Mutating a nanobody against a GYD domain protein

Target, a GYD domain-containing protein from Nitrosopumilales: MATYGVYGSHTTEACPLNHKENRMAVIESGPLFKQAAESAGVKVLAQYHSGLEHTFLWVLDAKDAQTIETLMIQTGVTKFNALRIVPVFTFEHVIEICKKMEEQS

Starting binder, a nanobody (VHH): EVQLVESGGGVVQPGGSLRLSCAASGFTVSSYYMHWVRQAPGKGPEWVSSIFPLGDITLYADSVKGRFTISRDNSKNTLYLQMNSLRPEDTALYYCARTSGGFLGGGGKRGNYDYSSQGTLVTVSS

The predicted pose of the binder on its target:
Amino acid sequence: MATYGVYGSHTTEACPLNHKENRMAVIESGPLFKQAAESAGVKVLAQYHSGLEHTFLWVLDAKDAQTIETLMIQTGVTKFNALRIVPVFTFEHVIEICKKMEEQS
Amino acid sequence: EVQLVESGGGVVQPGGSLRLSCAASGFTVSSYYMHWVRQAPGKGPEWVSSIFPLGDITLYADSVKGRFTISRDNSKNTLYLQMNSLRPEDTALYYCARTSGGFLGGGGKRGNYDYSSQGTLVTVSS
Repeated sequence: MATYGVYGSHTTEACPLNHKENRMAVIESGPLFKQAAESAGVKVLAQYHSGLEHTFLWVLDAKDAQTIETLMIQTGVTKFNALRIVPVFTFEHVIEICKKMEEQS
Repeated sequence: EVQLVESGGGVVQPGGSLRLSCAASGFTVSSYYMHWVRQAPGKGPEWVSSIFPLGDITLYADSVKGRFTISRDNSKNTLYLQMNSLRPEDTALYYCARTSGGFLGGGGKRGNYDYSSQGTLVTVSS
């Protein structure tokens, strides 16, 4: 299990605010994403969106990035969003690594 | 020819269990999003549960989560719904349905399903 930042974006034309089919997909599928993720062994830690930038950041725990990719395809997130999947750590973890590096030097 | 034939309905007391089956022919169940839908007397269709074509991702309506389990047996090309802790409000005509695209087939009233079975009646009463 590792933590990932999932950075998504869509065009202004594809935005659910401007595109009825994509808006219906969000209304119908959006509330069920967390359940789909849990069924796939993925834990949703946070989901935030920017309507001005047409982007989102989801923070997920998963086995690997491929598990996240399969989930996003099957839930339809990738139908109108481009995604980057990036391994991330808490700031507390960064502090711990830095302390260990000083102990070894 | 695509066919969906369901069975397993009947009358059961509150707290009881039933297992519904949906035998598919003309297509491979594991290649499609498969769903259970119910329609109570005098009401519109209500989405109950779905199973995804890749992996064993399953979804449930809030009203049935924790009580119902969707599954499939690929060697028998059959979809199942295990219904436990049944309540009077679960009384409905239950049918299975298929979609080829989209996470949800538009659920219930939108009628997005490619194919649906005829339905089997489940009655929960004392």

The site is largely helical, and numbering runs sequentially along each chain, without an antibody scheme. Binder Y33, F52 and L54 gather around target Q74. Binder I57 lies against target A36 and A40, and binder L59 against target L32, Q35 and A36, while the nearby backbone hydrogen-bonds to target Q35 and S39. Binder W47 and F103 also meet target L32, and binder R110 forms a salt bridge with target E28.

All structures and outcomes here come from computation, not from an assay. Mutations are always in the binder, and each design is built on and compared with the reference, the best design so far.

1. Y33->T/I57->M ranks far worse than the starting reference. Y33 hydrogen-bonds to the backbone of target Q74, whereas the much shorter threonine finds no lasting contact. Methionine keeps the contact of I57 with target A36 but loses A40. Either loss could contribute, and the pair does not separate them.

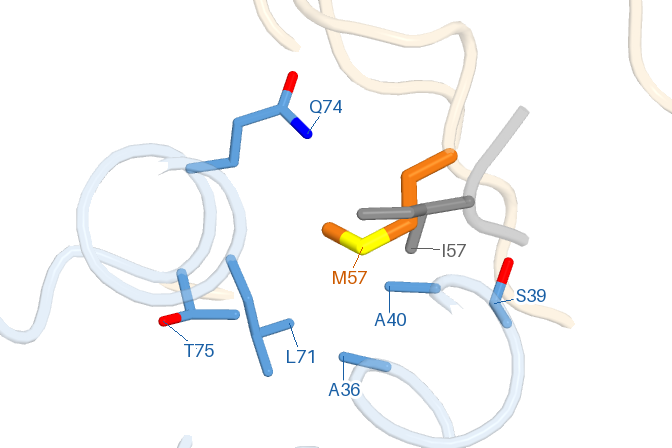
I57->M beside target A36, S39 and A40, with the old side chain gray, the new one orange and target residues blue. Each close-up shows one of several predicted models, with close polar atoms joined by dashes; a bond that most other predictions lack is treated as absent in the text.

2. P53->L/L54->N/D56->G/F103->V is predicted to diminish binding. The pose shifts, and the backbone hydrogen bonds from binder 54 to target Q74 and from binder 56 to target S39 disappear. Position 53 loses its faint contact, valine gives up the packing of F103 against target L32, and binder K65 leaves target Q35. A new backbone bond from binder L104 to target S29 apparently does not compensate.

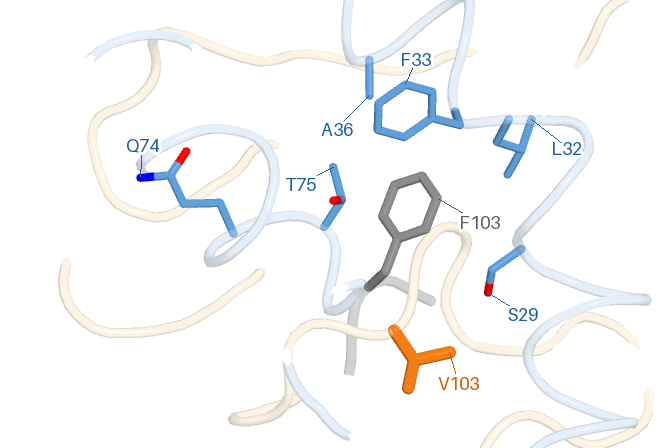
F103->V with target S29, L32, F33 and T75.

3. With I57->Q/L104->E, the design ranks far worse and has no reliable pose. Glutamine brings a polar amide to where I57 meets target A36 and A40. Glutamate adds a negative charge where L104 grazes target E28 and S29. Both are plausible mismatches, but without a pose they remain inferences.

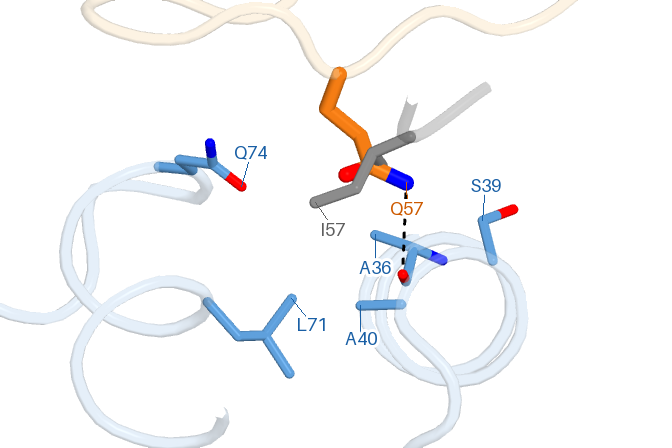
I57->Q with target A36, A40 and L71.

4. I57->Q/G106->L/R110->T also ranks far below the reference, and the binder cannot be placed with confidence. Besides repeating the polar substitution at 57, it adds bulk at a glycine that skims target E28. Threonine cannot form the salt bridge that R110 makes with that glutamate, which may be a further cost.

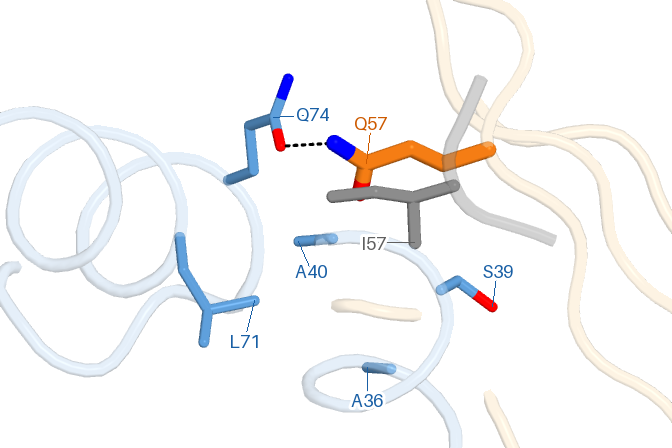
I57->Q near target A36, S39, A40 and Q74.

5. L54->S/I57->Y/F103->T/G106->H is predicted to diminish binding greatly. No dependable pose emerges. Small polar residues replace the hydrophobic side chains that meet target Q74 and L32, and histidine enlarges a glycine near target E28. Tyrosine may fit poorly where I57 meets the two target alanines, though its share is unknown.

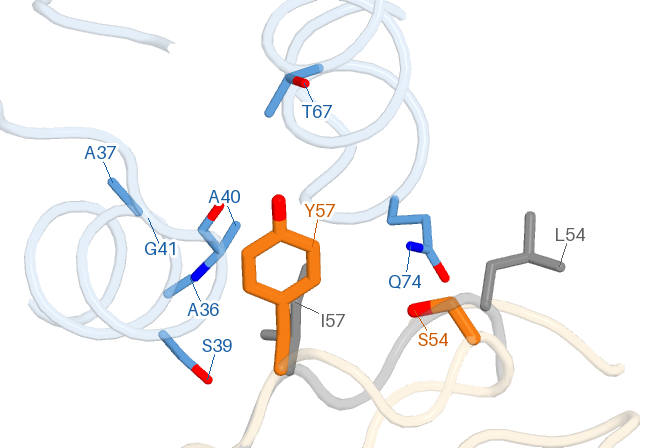
I57->Y and L54->S laid onto the reference pose, with target A36, A40 and Q74.

6. T58->L/F103->S/L104->G ranks far worse, with its placement uncertain. T58 bonds to target S39 through its backbone, which leucine could in principle do too. The other mutations strip two hydrophobic side chains from the long CDR3 loop, one resting on target L32 and one near target E28 and S29, perhaps leaving the loop little to hold with.

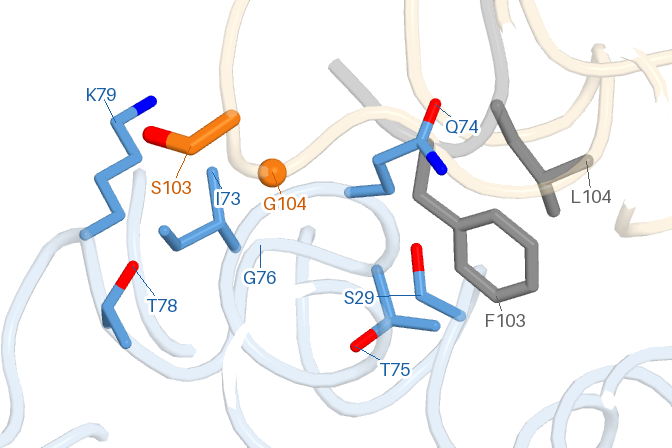
F103->S and L104->G laid onto the reference pose, with target S29, T75 and G76.

7. For P53->I/I57->L/F103->S/L104->K, predicted binding is greatly diminished. In the reference, P53 and L104 make only faint contacts, while I57 covers target A36 and A40 and F103 meets target L32. Leucine preserves the hydrophobicity at 57 but changes its shape, and serine removes the ring at 103. No trustworthy pose is available to show which change matters.

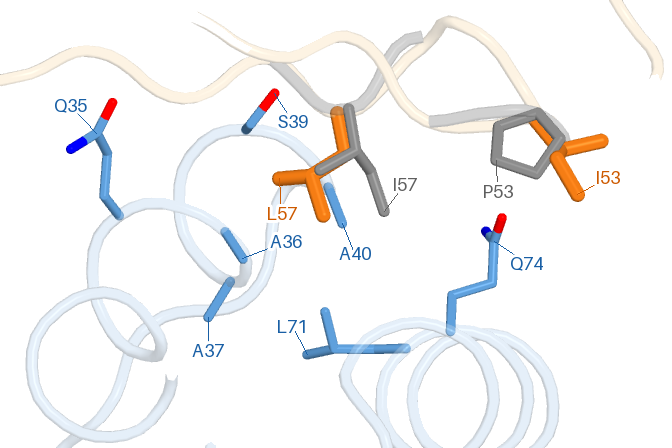
I57->L and P53->I laid onto the reference pose, with target A36, A40 and Q74.

8. G105->W ranks better and becomes the reference. Glycine has no lasting target contact, while tryptophan brushes target A25 and S29, and neighboring binder L104 gains a backbone hydrogen bond to S29. Since the ring's own contacts are light, part of the benefit may come from how it arranges the loop.

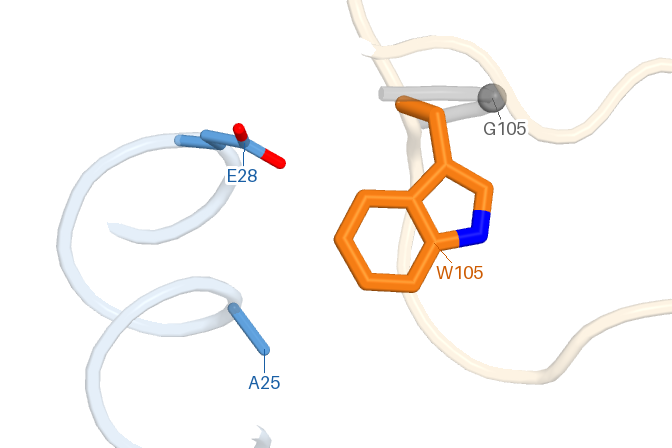
G105->W with target A25 and E28.

9. L59->H/G102->Q/F103->S/W105->I ranks far worse than this new reference and yields no reliable pose. Histidine puts a polar ring where L59 lies against target Q35 and A36. The three loop positions touch the target only lightly beforehand, but replacing the helpful tryptophan may add to the loss.

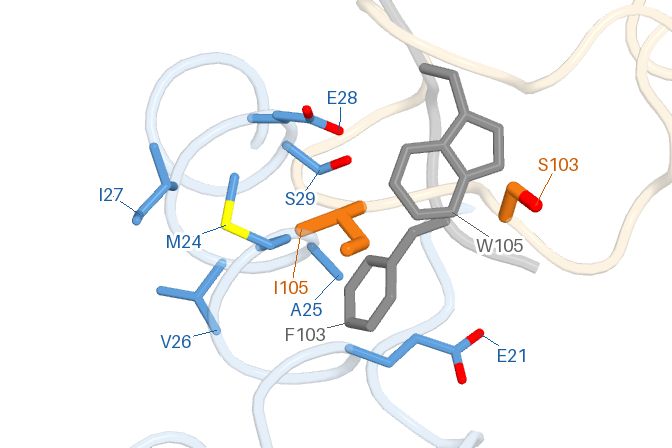
W105->I and F103->S laid onto the reference pose, with target A25, E28 and S29.

10. Y33->N alone is predicted to diminish binding greatly. Tyrosine both rests against target Q74 and hydrogen-bonds to its backbone, whereas asparagine hardly reaches it. Binder I57 picks up Q74, but binder F52 loses target T75 and binder L104 loses its bond to target S29. Polarity alone seems insufficient at 33, where the ring probably supplies both reach and packing surface.

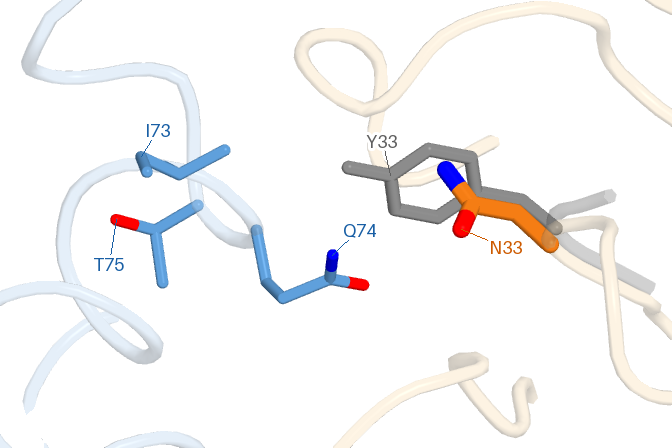
Y33->N with target I73, Q74 and T75.

11. F52->W/F103->N/L104->I/R110->T ranks far worse, despite several new contacts. W52 adds target A36, I104 moves from target S29 to Q74 and T75, and binder W105 gains hydrogen bonds to target S29 and T75. However, N103 makes no lasting contact, binder Y33 stops packing against target Q74, and the salt bridge to target E28 is gone. These losses presumably outweigh the gains.

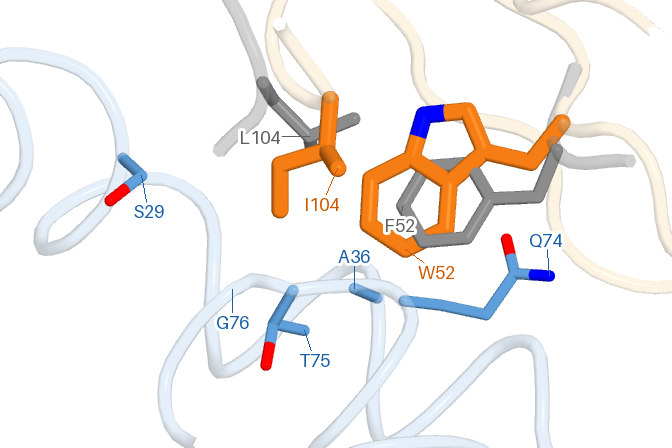
L104->I and F52->W with target S29, A36, Q74 and T75.

12. G102->Q/W105->Q ranks below the reference. Position 102 trades faint contacts with target Q74, T75 and G76 for one with I73, and position 105 trades target A25 and S29 for E28. Such marginal contacts do not explain the result, although it is consistent with a preference for tryptophan at 105.

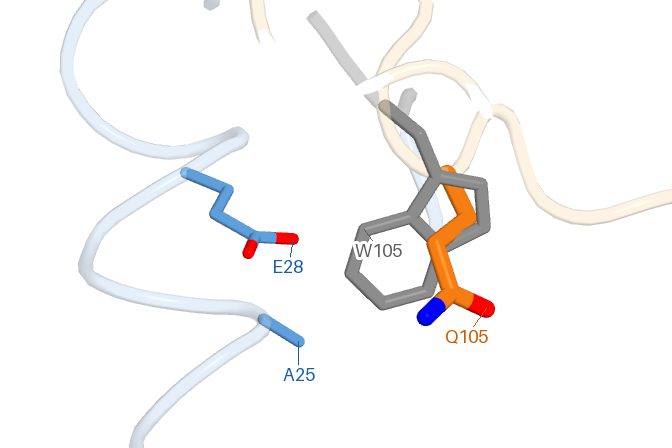
W105->Q with target A25 and E28.

13. L59->S/L104->D is predicted to diminish binding sharply, and the pose is unresolved. Serine offers much less surface than leucine to target Q35 and A36. Aspartate replaces a leucine lying against target S29 and may be repelled by the adjacent target E28, as glutamate may be in design 3.

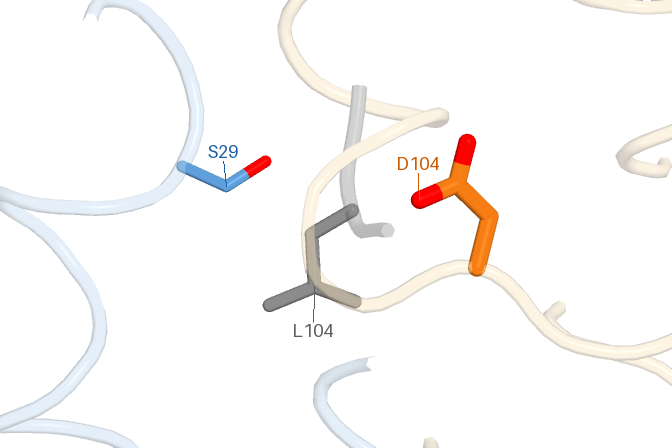
L104->D laid onto the reference pose, with target S29.

14. L54->Q/G55->L/L59->I/L104->F is predicted to boost binding, and all four mutations carry forward. Q54 keeps target T70 but no longer packs against Q74, L55 adds its own contact with T70, and I59 preserves those with target Q35 and A36. F104 loses the backbone bond to target S29 but spreads across S29, F33 and T75, while binder K109 gains target E28. Wider nonpolar coverage is a plausible cause, though no mutation is isolated.

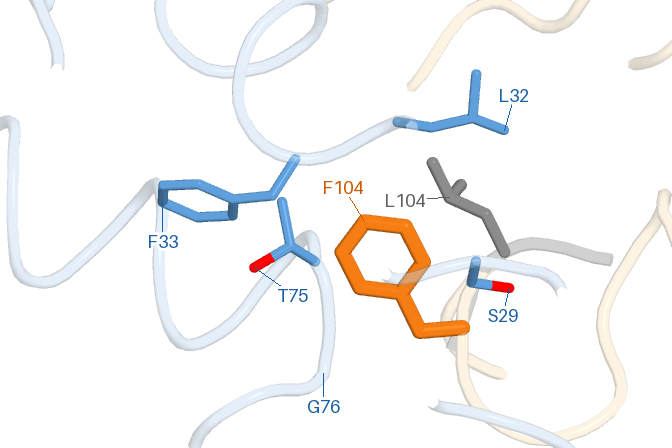
L104->F with target S29, F33 and T75.

15. P53->K/F103->Q/G111->N ranks better and takes over as the reference. Where F103 lies against target S29 and L32, glutamine hydrogen-bonds to target N22, meets A25 and K79, and bonds through its backbone to S29. K53 keeps a backbone bond to target Q74 and adds packing, while N111 makes no lasting contact. Binder Q54, L55 and F104 gain contacts with target Q74, A40 and A25 respectively, and binder K109 loosens from target E28. A polar residue thus seems acceptable at 103 when it reaches a partner.

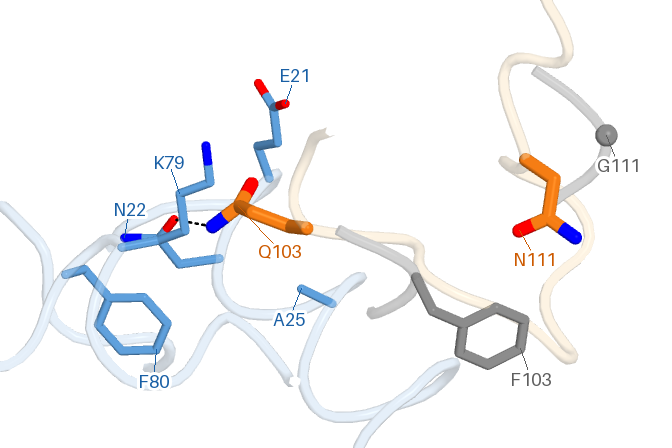
F103->Q and G111->N with target N22, A25 and K79, the old binder laid onto the new pose.

16. With F52->L/K109->P, predicted binding is boosted, and both mutations are kept. Leucine retains target Q74 but gives up T75. Proline sits against target E28, which lysine only grazes, and may also stiffen the loop. Binder T58 gains a further hydrogen bond to target S39 and binder W105 reaches target F33, although binder K53 loses its packing against Q74.

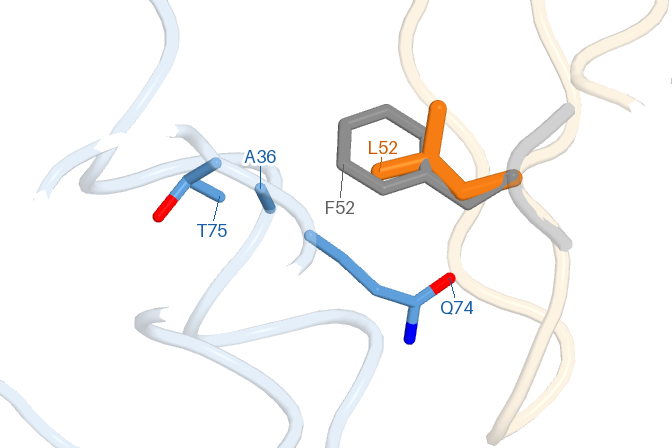
F52->L with target A36, Q74 and T75.

17. L55->V/G107->N/G108->Y ranks far worse. Valine keeps target T70 and adds Q74, and binder I57 gains target L71. Yet binder Y33 loses its packing against Q74, and binder Q54 loses both T70 and its backbone bond to Q74. N107 and Y108 lack even the glycines' light contacts with target L32 and E28. The cause could be disruption around Q74, a loop that needs its glycines, or both.

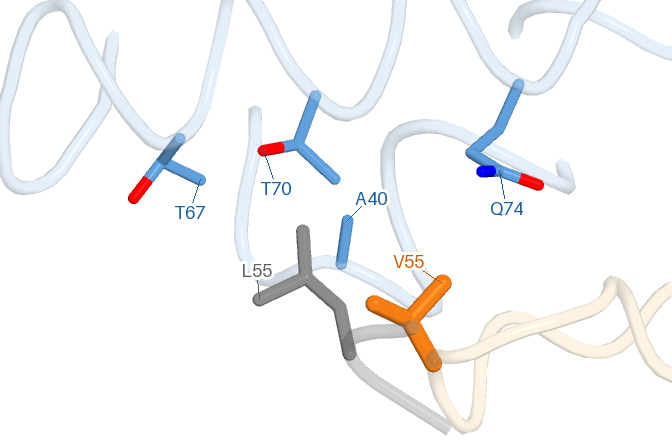
L55->V with target A40, T70 and Q74.

18. Q54->N is predicted to diminish binding. The backbone hydrogen bond to target Q74 survives, but packing against target T70 and Q74 does not. Asparagine carries the same amide on a chain one methylene shorter, so lost reach is the likely explanation.

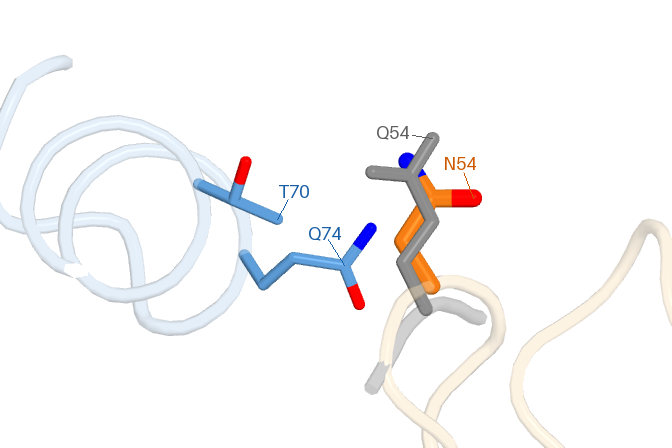
Q54->N with target T70 and Q74.

19. I57->N/T58->S/I59->R/P109->H ranks far below the reference, with no credible pose. The isoleucines covering target Q35, A36 and A40 give way to a polar and a charged residue, probably a poor match for alanine methyl groups. The design also alters the threonine bonded to target S39 and the proline against target E28, so the loss cannot be apportioned.

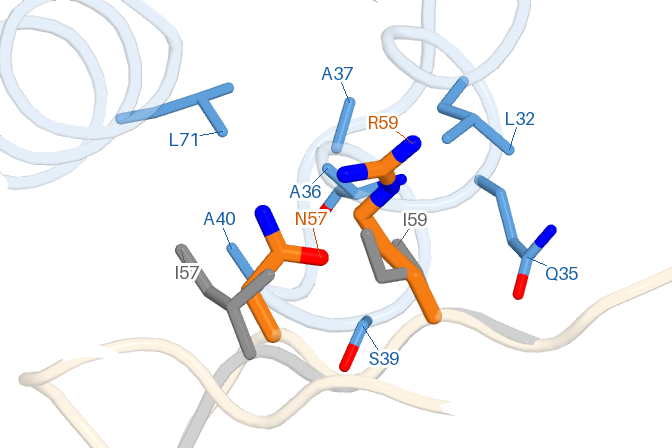
I57->N and I59->R laid onto the reference pose, with target Q35, A36 and A40.

The best overall is design 16, which ranks far better than the start and has a confidently predicted interface: EVQLVESGGGVVQPGGSLRLSCAASGFTVSSYYMHWVRQAPGKGPEWVSSILKQLDITIYADSVKGRFTISRDNSKNTLYLQMNSLRPEDTALYYCARTSGGQFWGGGPRNNYDYSSQGTLVTVSS

It carries F52->L/P53->K/L54->Q/G55->L/L59->I/F103->Q/L104->F/G105->W/K109->P/G111->N.

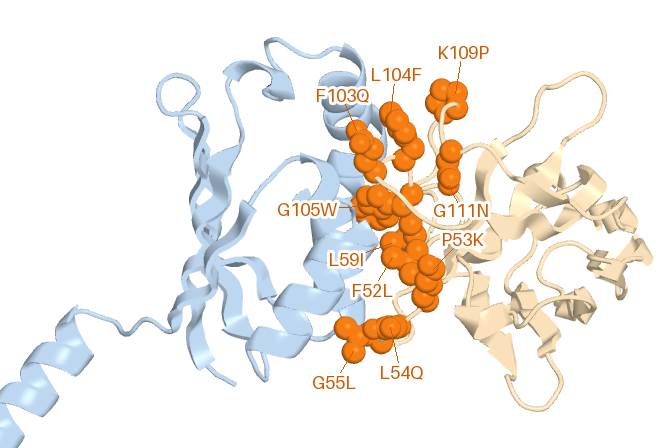
The final complex, with the target pale blue, the binder pale orange and side chains that differ from the start as orange spheres.

Around target T70 and Q74, the predictions favor side chains with enough reach to pack: tyrosine at binder 33 and glutamine at 54, each preferred to asparagine in a single mutation. Leucines at binder 52 and 55 flank the backbone hydrogen bonds from 53 and 54 to Q74.

Along the target helix from L32 to A40, they favor nonpolar cover from binder W47, I57 and I59, with hydrogen bonds from binder T58 and Y60. Leucine or isoleucine serves at 59. Every design that replaces I57 ranks far worse, although none changes it alone.

In CDR3, they favor tryptophan at 105, the only gain traced to a single mutation. In the final model it lies against target S29, L32, F33, A36 and T75, while the aromatic binder F104 has moved to target E21, M24, A25 and E28. Binder Q103 supplies an amide for target N22, and binder P109 and R110 hold target E28 through packing and a salt bridge. Support for these other loop residues comes from combined mutations.

The predictions disfavor shortening Y33 or Q54. Less directly, they argue against polar residues at 57 and 59, charges at 104, short side chains at 103, removing the positive charge at 110, and replacing the glycines at 107 and 108.